A binder for this site on an AHH domain-containing protein from Cystobacterineae had to satisfy a chemically mixed surface. Acidic, basic and neutral polar side chains lay among hydrophobic ones, spread across helices and loops, so covering the nonpolar parts meant also finding partners for the polar groups buried alongside them. All structures and binding effects described here were computed, and none has been tested by experiment.

Target sequence: MDAEGPEHHIATDKWTDATHSGGPWTPKFQRIFDRAGMSLNDPANKVRVKGHQGPHPQAYHERIYERLDEATKGCSSIQQCQKVLTAELQRLAKLLSTEGSSLNKLVTRSP

Starting nanobody (VHH) sequence: QVQLQESGGGLVQPGGSLRLSCAASGSISSFTSMGWYRQAPGKQREPVAISALDGETYYAEPVKGRFTISRDNAQNKVYLQMNSLKPEDTAVYYCWLFDLYTGVDSWGQGTQVTVSS

Folding the sequences together gives this model.
Amino acid sequence: MDAEGPEHHIATDKWTDATHSGGPWTPKFQRIFDRAGMSLNDPANKVRVKGHQGPHPQAYHERIYERLDEATKGCSSIQQCQKVLTAELQRLAKLLSTEGSSLNKLVTRSP
Amino acid sequence: QVQLQESGGGLVQPGGSLRLSCAASGSISSFTSMGWYRQAPGKQREPVAISALDGETYYAEPVKGRFTISRDNAQNKVYLQMNSLKPEDTAVYYCWLFDLYTGVDSWGQGTQVTVSS
């Protein structure tokens, strides 16, 4: 019901966050986004999470990277890469905004 | 602040060539992606060619083999060589820069390319 909470990047665009969490992650994420002709500011890369707490742990960035890399490793054109990257970002956004999911717990630090 | 200035657009016959140039000025880090997007009337803006963070290049399927993106990092310029132009290439072409250190997208004002017999 309440989708409130600050808007956050799924794949981080913050050097500081990435550095604190075993980074730098931001260049790895942007290399994936370049293949799709997208920047890290793309709306598909943003989600609102109630109770969001940063900076995120290394495990969060590793999970995001693994999922985005897996989704895009077979795409061969900007259009194909954009389609698969956007679809995976939408799936991750849903998980992140779902209270109690394992991914949500990583960014809200819920037991 | 980053400002992007495109040049090189115009009217050209099918099969012709144009070379677009984009100069970036302002506070620009050494960690950027640059590229070209286009928007035809009634359509969404779409990526055309990307000069990636790591120097790799990526292309939209309709332009592969006809368009070539290149960069001059020392001068913060990006170019798009457009060969074998077709009427469906008619669009406003926008220069794009994403500065990874600042997290900021920058866009040019656009330059019109018209391919018409």

Residues are numbered sequentially along each chain, not by an antibody scheme. At the start, the nanobody's CDR1 and CDR2 gathered around the target's helical Asp34, while CDR3 reached from Trp15 to the loop bearing Ser39 and Asn41. Framework residues met the target's Gly37 and the stretch from Ser76 to Gln79. Each candidate was built from, and compared with, the best design up to that point, called the working design.

## Candidate 1: position 98

With asparagine in place of Phe98 in CDR3, the nanobody was predicted to bind far more weakly. The ring had rested against the target's Gln30, Ser39 and Leu40, whereas the amide only hydrogen-bonded to Gln30. The binder's Trp96 also left Ser39, and its Asp105 lost the bond to Asn41. The ring probably both filled this space and supported its neighbors.

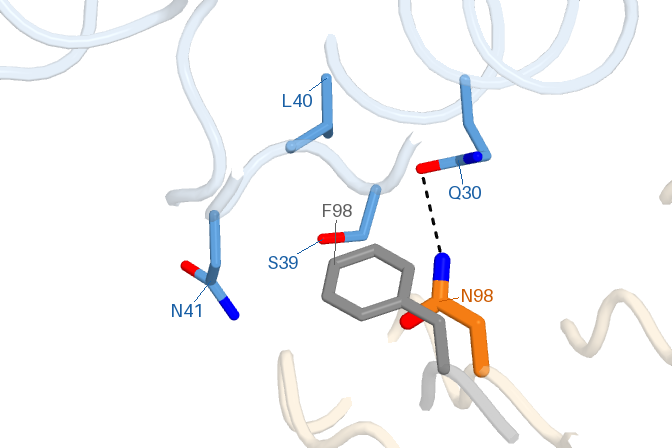
Asparagine in place of Phe98 near the target's Gln30, Ser39, Leu40 and Asn41, with the old side chain gray, the new one orange and target residues blue. Only one of the repeated predictions is pictured each time, with dashes for its possible hydrogen bonds; the description keeps to bonds found in a majority of the models.

## Candidate 2: positions 33, 53, 100 and 101

Threonine in place of Ser33 (CDR1), serine in place of Leu53 (CDR2) and arginine in place of both Leu100 and Tyr101 (CDR3) lowered computed binding. Thr33 and Arg100 added hydrogen bonds to the target's Gln30, and Ser53 added one to Asp34, while Arg101 found no stable partner. However, position 100 no longer touched the target's Trp15, nor position 53 its Pro27. The polar gains may not have repaid this lost hydrophobic contact.

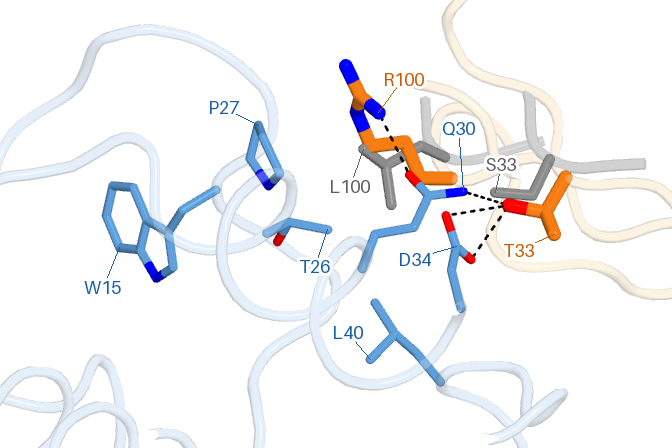
Arginine in place of Leu100 and threonine in place of Ser33, with the target's Trp15, Pro27, Gln30 and Asp34.

## Candidate 3: position 103

Isoleucine in place of Gly103 in CDR3 was predicted to be severely damaging. Glycine had hydrogen-bonded through its backbone to the target's Asn41, but the variant could not be placed reliably on the target. A bulky, branched side chain may have crowded the loop's approach.

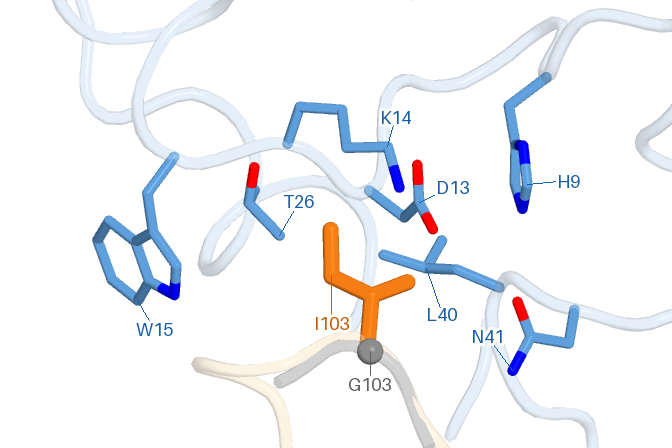
Isoleucine in place of Gly103, overlaid on the earlier pose near the target's Asp13, Trp15 and Asn41.

## Candidate 4: positions 50, 52, 54 and 100

The calculation strongly disfavored tyrosine in place of Ile50, aspartate in place of Ala52 and glutamine in place of Asp54 (all CDR2), combined with valine in place of Leu100. No dependable binding pose emerged. Ala52 had touched the target's Asp34, so an acid there might have been repelled, but no mutation could be singled out.

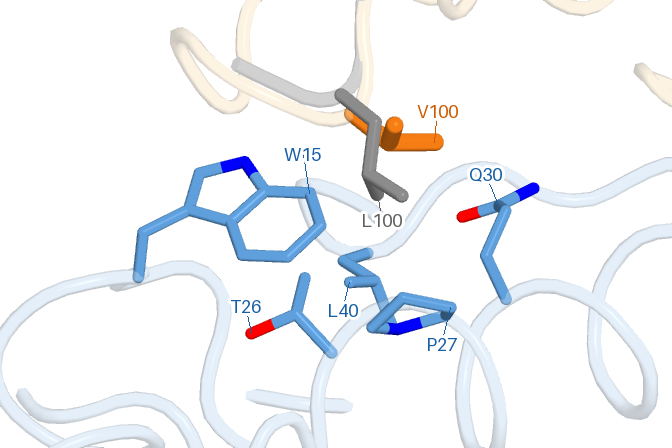
Valine in place of Leu100, overlaid on the earlier pose beside the target's Trp15, Thr26, Pro27 and Gln30.

## Candidate 5: position 103

Histidine in place of Gly103 sent computed binding sharply down. As with isoleucine, the model left the pose uncertain. Since a polar ring fared like a hydrocarbon, size seemed the likelier obstacle beside the target's Asn41.

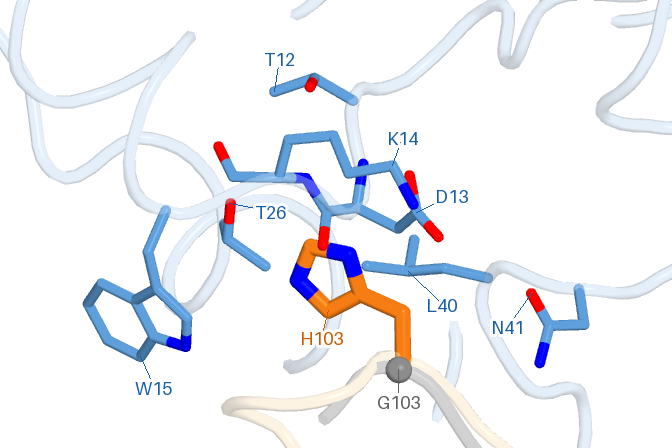
Histidine in place of Gly103, overlaid on the earlier pose near the target's Asp13, Lys14 and Asn41.

## Candidate 6: position 100

Tyrosine in place of Leu100 was predicted to be tolerated, with no clear gain. The ring kept leucine's contacts with the target's Trp15, Pro27 and Gln30, left Thr26 and hydrogen-bonded to Asp34. Meanwhile the binder's Leu53 lost its hold on Pro27 and Asp34, and its Asp54 parted from Arg31. These shifts apparently cancelled, and leucine stayed.

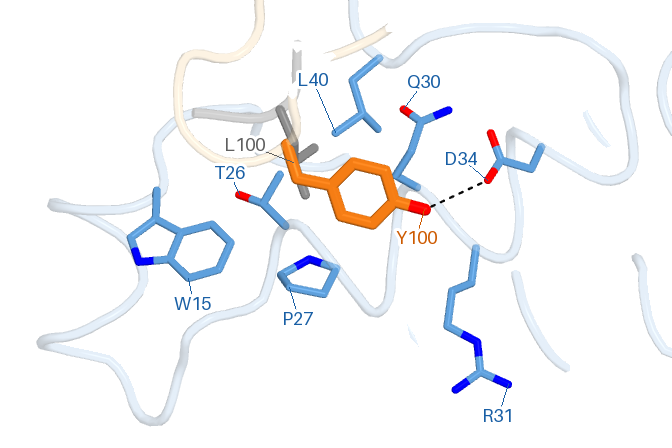
Tyrosine in place of Leu100, with the target's Trp15, Pro27, Gln30 and Asp34.

## Candidate 7: position 105

With tyrosine in place of Asp105 in CDR3, the modelled interface deteriorated badly. The carboxylate had hydrogen-bonded to the target's Ser39 and Asn41, and the variant had no trustworthy pose. A compact acceptor presumably suited these polar side chains better than a long aromatic one.

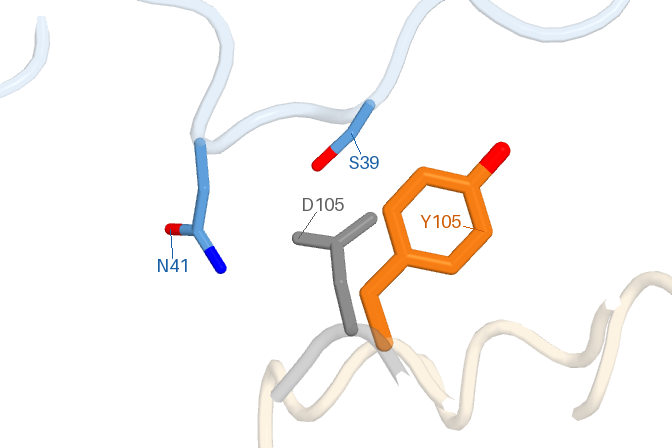
Tyrosine in place of Asp105, with the target's Ser39 and Asn41.

## Candidate 8: position 98

Tyrosine in place of Phe98 was predicted to bind more tightly, and this candidate became the working design. The ring still lay against the target's Gln30 and Ser39, though no longer Leu40. A hydroxyl may suit these polar surroundings, but it formed no identified hydrogen bond, so the contacts did not explain the gain.

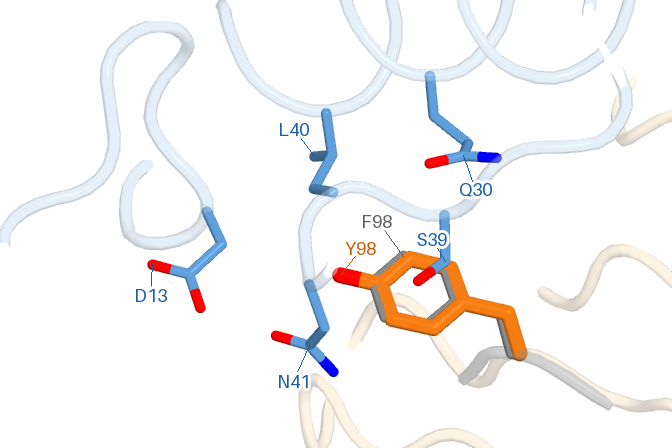
Tyrosine in place of Phe98, with the target's Gln30, Ser39, Leu40 and Asn41.

## Candidate 9: positions 52, 53, 58 and 103

Glycine in place of Ala52, serine in place of Leu53 and methionine in place of Tyr58 (all CDR2), with serine in place of Gly103, improved the modelled interface. All were carried forward alongside Tyr98.

Ser103 kept the backbone bond to the target's Asn41 and was small enough to fit, adding side-chain hydrogen bonds to Asp13 and Asn41. Flexible Met58 left the target's Asp34, kept Arg35 and Ile78, and reached Ser76 and Ser77. Gly52 only grazed Asp34, while Ser53 preserved the backbone bond to it but gave up Pro27 and Gln30. The binder's Asp54 came near the like-charged Asp34, a possible cost. The gain could not be assigned to any one mutation.

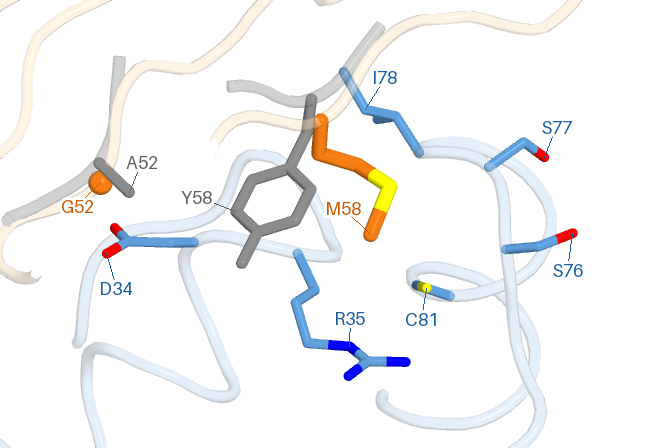
Methionine in place of Tyr58 and glycine in place of Ala52, with the target's Asp34, Arg35, Ser76, Ser77 and Ile78.

## Candidate 10: position 98

Tryptophan in place of Tyr98 was heavily disfavored by the calculation. The indole touched more of the target, adding Leu40, Asn41 and a hydrogen bond to Gln30. Yet the side chains of the binder's Ser103 and Asp105 lost their bonds to Asn41, and its Phe31 left Trp15. The larger ring apparently made its contacts at its neighbors' expense.

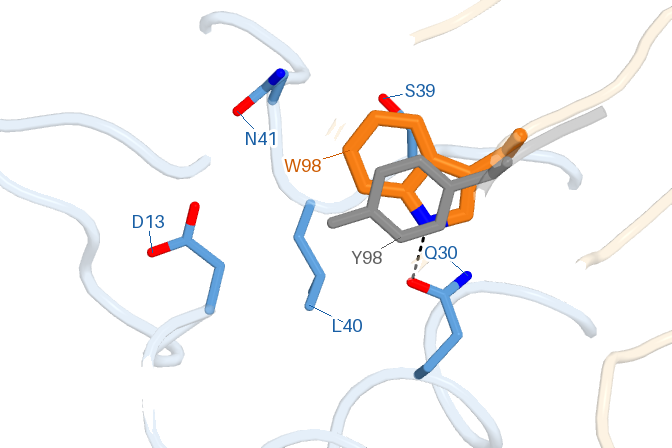
Tryptophan in place of Tyr98, with the target's Gln30, Ser39, Leu40 and Asn41.

## Candidate 11: positions 33, 52, 53 and 103

Computed binding fell steeply with threonine in place of Ser33, asparagine in place of Gly52, tyrosine in place of Ser53 and alanine in place of Ser103. Thr33 and Asn52 pressed against the target's Asp34. Tyr53 reached Pro27 and Arg31 but lost the backbone bond to Asp34, and Ala103 lacked the hydroxyl that had engaged Asp13 and Asn41. These losses may have outweighed a new salt bridge from the binder's Glu56 to the target's Arg31.

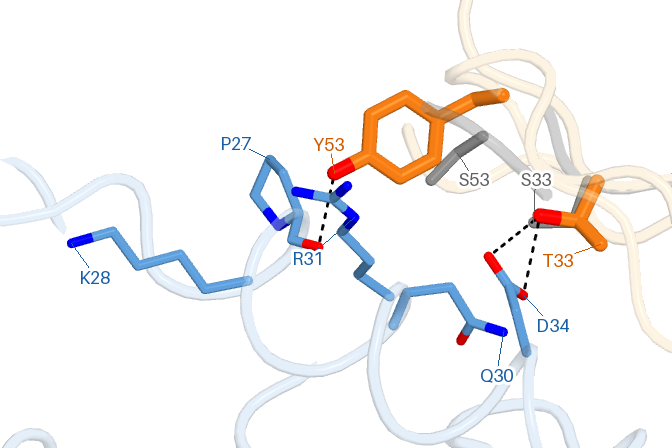
Tyrosine in place of Ser53 and threonine in place of Ser33, with the target's Pro27, Arg31 and Asp34.

## Candidate 12: positions 31, 52, 53 and 105

Glutamine in place of Phe31 (CDR1), histidine in place of Gly52, isoleucine in place of Ser53 and tyrosine in place of Asp105 were together predicted to be very damaging. The model settled on no credible arrangement. The set removed the binder's phenyl ring from the target's Trp15 and added bulk near Asp34, but Tyr105 might have sufficed, given its effect alone in candidate 7.

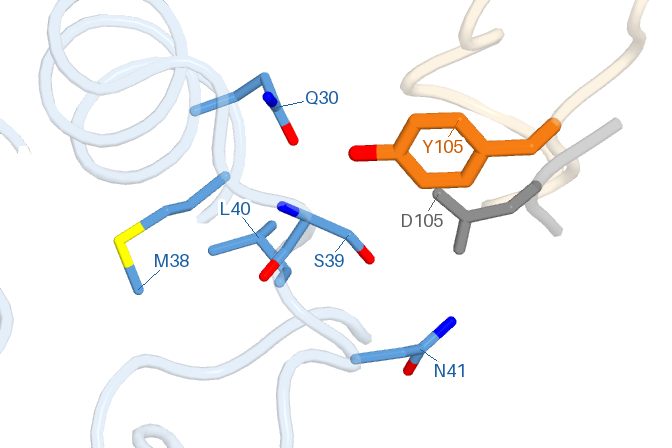
Tyrosine in place of Asp105, with the target's Met38, Ser39 and Asn41.

## Candidate 13: positions 58, 59, 103 and 105

A nanobody with glutamate in place of Met58, methionine in place of Tyr59 (CDR2), leucine in place of Ser103 and histidine in place of Asp105 was predicted to bind much more weakly. Its pose shifted. Glu58 formed salt bridges with the target's Arg31 and Arg35 but abandoned Ser76 through Ile78, and position 59 lost its backbone bond to Ile78. Leu103 and His105 no longer hydrogen-bonded to the target's Asn41. Charge pairing apparently could not make up for disruption at both ends of the site.

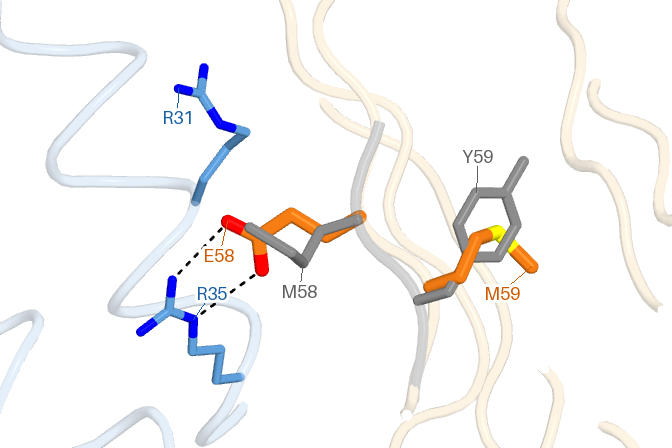
Glutamate in place of Met58 and methionine in place of Tyr59 near the target's Arg31 and Arg35, with the old binder overlaid on the new pose.

## Candidate 14: position 50

Histidine in place of Ile50 left computed binding essentially unchanged. It retained contact with the target's Asp34 and Gly37, reached Met38 and hydrogen-bonded to Asp34. The binder's Ser53, however, lost its backbone bond to that same aspartate, suggesting an even exchange. Isoleucine was kept.

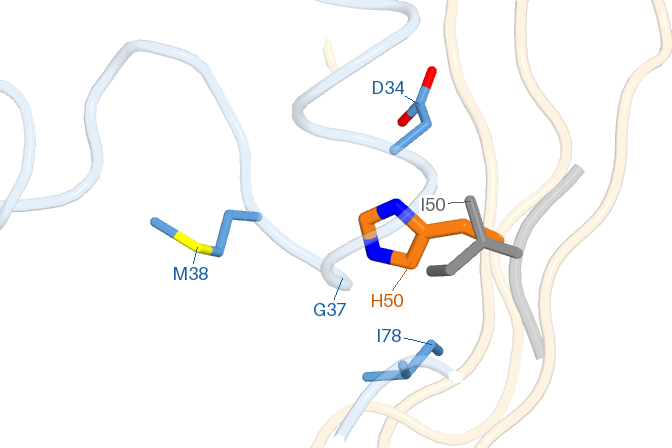
Histidine in place of Ile50, with the target's Asp34, Gly37 and Met38.

## Candidate 15: position 59

Arginine in place of Tyr59 was neutral in the calculation and was not adopted. The bond to the target's Ile78 persisted, running from backbone to backbone, which probably explains why the side chain mattered little. Elsewhere, the binder's Pro47 and Glu61 gained contacts while its Ser53 lost the bond to the target's Asp34.

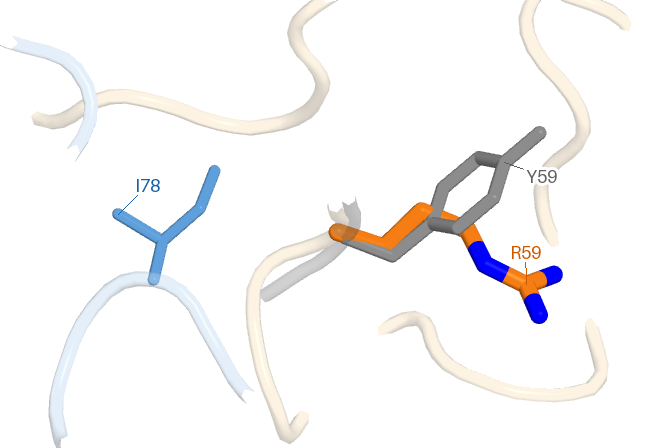
Arginine in place of Tyr59, with the target's Ile78.

## Candidate 16: positions 50, 52, 53 and 101

With phenylalanine in place of both Ile50 and Ser53, asparagine in place of Gly52 and methionine in place of Tyr101, the modelled interface worsened greatly. Phe50 lost the target's Asp34, which Asn52 now touched. Phe53 lay against Pro27, Gln30 and Arg31 without the backbone bond to Asp34. Met101 kept the contact that Tyr101 had by then made with the target's Trp15. As in candidate 11, added bulk in CDR2 may have spoiled the fit around Asp34.

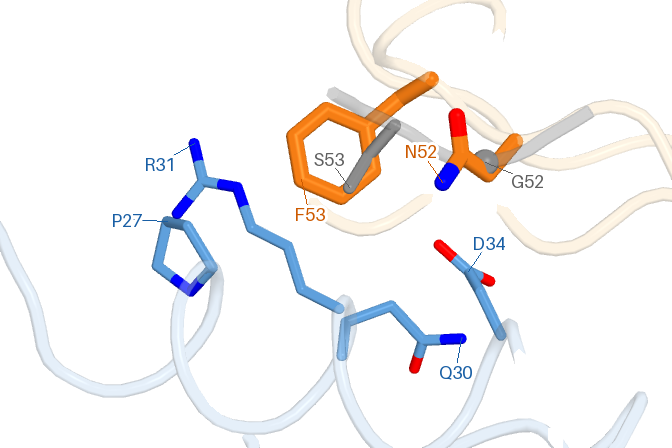
Phenylalanine in place of Ser53 and asparagine in place of Gly52, with the target's Pro27, Gln30, Arg31 and Asp34.

## Candidate 17: position 103

Arginine in place of Ser103 brought a large drop in computed binding. The backbone bond to the target's Asn41 survived, but the side-chain bonds to Asp13 and Asn41 did not. Arginine touched Asp13 without forming a salt bridge and came close to the target's positive Lys14. The binder's Phe31 and Tyr101 also left Trp15, so both bulk and charge were plausible causes.

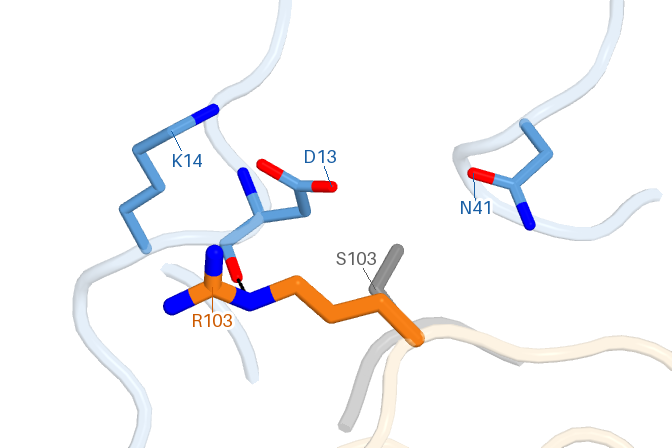
Arginine in place of Ser103, with the target's Asp13, Lys14 and Asn41.

## Candidate 18: positions 54, 58, 98 and 103

Glycine in place of both Asp54 and Ser103, with phenylalanine in place of both Met58 and Tyr98, was strongly disfavored by the calculation. The pose could not be established with confidence. Phe98 and Gly103 had been compatible with the starting pose, so reverting to them seemed an incomplete explanation. Losing the side chain that met the target's Arg31, or putting a phenyl ring near Ile78, may have contributed.

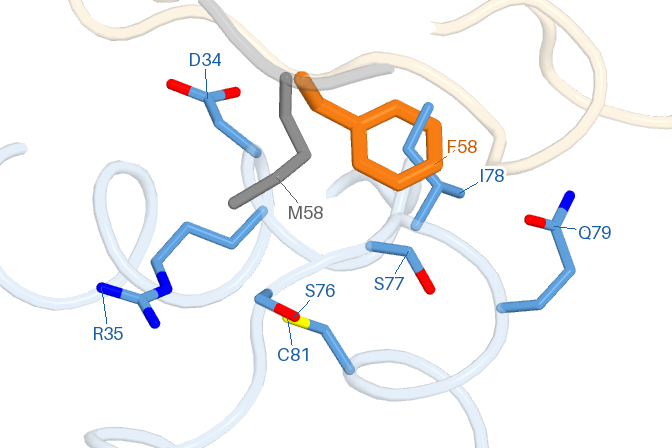
Phenylalanine in place of Met58, overlaid on the earlier pose near the target's Arg35, Ser76, Ser77 and Ile78.

## The resulting design and the site's preferences

Candidate 9 was the best design overall. Carrying Gly52, Ser53, Met58, Tyr98 and Ser103, it had a confidently modelled interface and was predicted to bind far more tightly than the starting nanobody.

Final sequence: QVQLQESGGGLVQPGGSLRLSCAASGSISSFTSMGWYRQAPGKQREPVAISGSDGETMYAEPVKGRFTISRDNAQNKVYLQMNSLKPEDTAVYYCWLYDLYTSVDSWGQGTQVTVSS

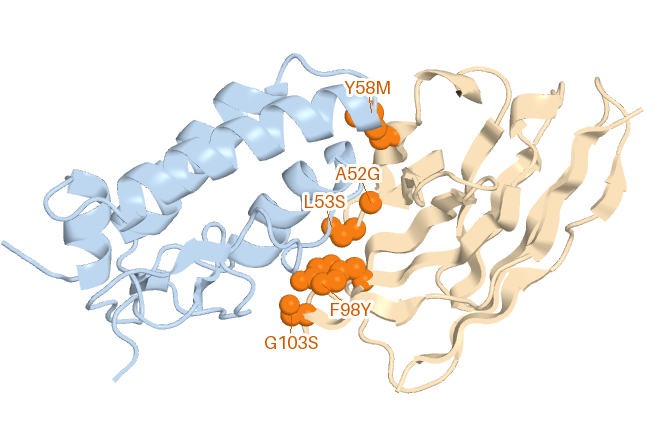
The whole final complex, with the target pale blue, the binder pale orange and the side chains that differ from the start as orange spheres.

The clearest predicted preferences lay in CDR3, facing the target's Ser39 and Asn41. Binder position 98 favored a single aromatic ring, tyrosine above phenylalanine, with asparagine apparently too small and tryptophan too large. Position 103 favored a small residue, with serine able to bond to the target's Asp13 and Asn41, and aspartate was preferred to tyrosine at 105. Leucine or tyrosine at 100 covered the target's Trp15 and Pro27, with the binder's Phe31 and Tyr101 also flanking Trp15.

Around the target's Asp34, the predictions favored Ser33, isoleucine or histidine at 50, and small residues at 52 and 53. Met58 and the backbone of residue 59 held the region around the target's Ile78. The evidence for positions 33, 52, 53 and 58 came only from combined mutations and was less certain.

The calculations argued against bulk or positive charge at 103, and against new hydrogen bonds or salt bridges gained at the cost of existing packing and the bonds to the target's Asn41.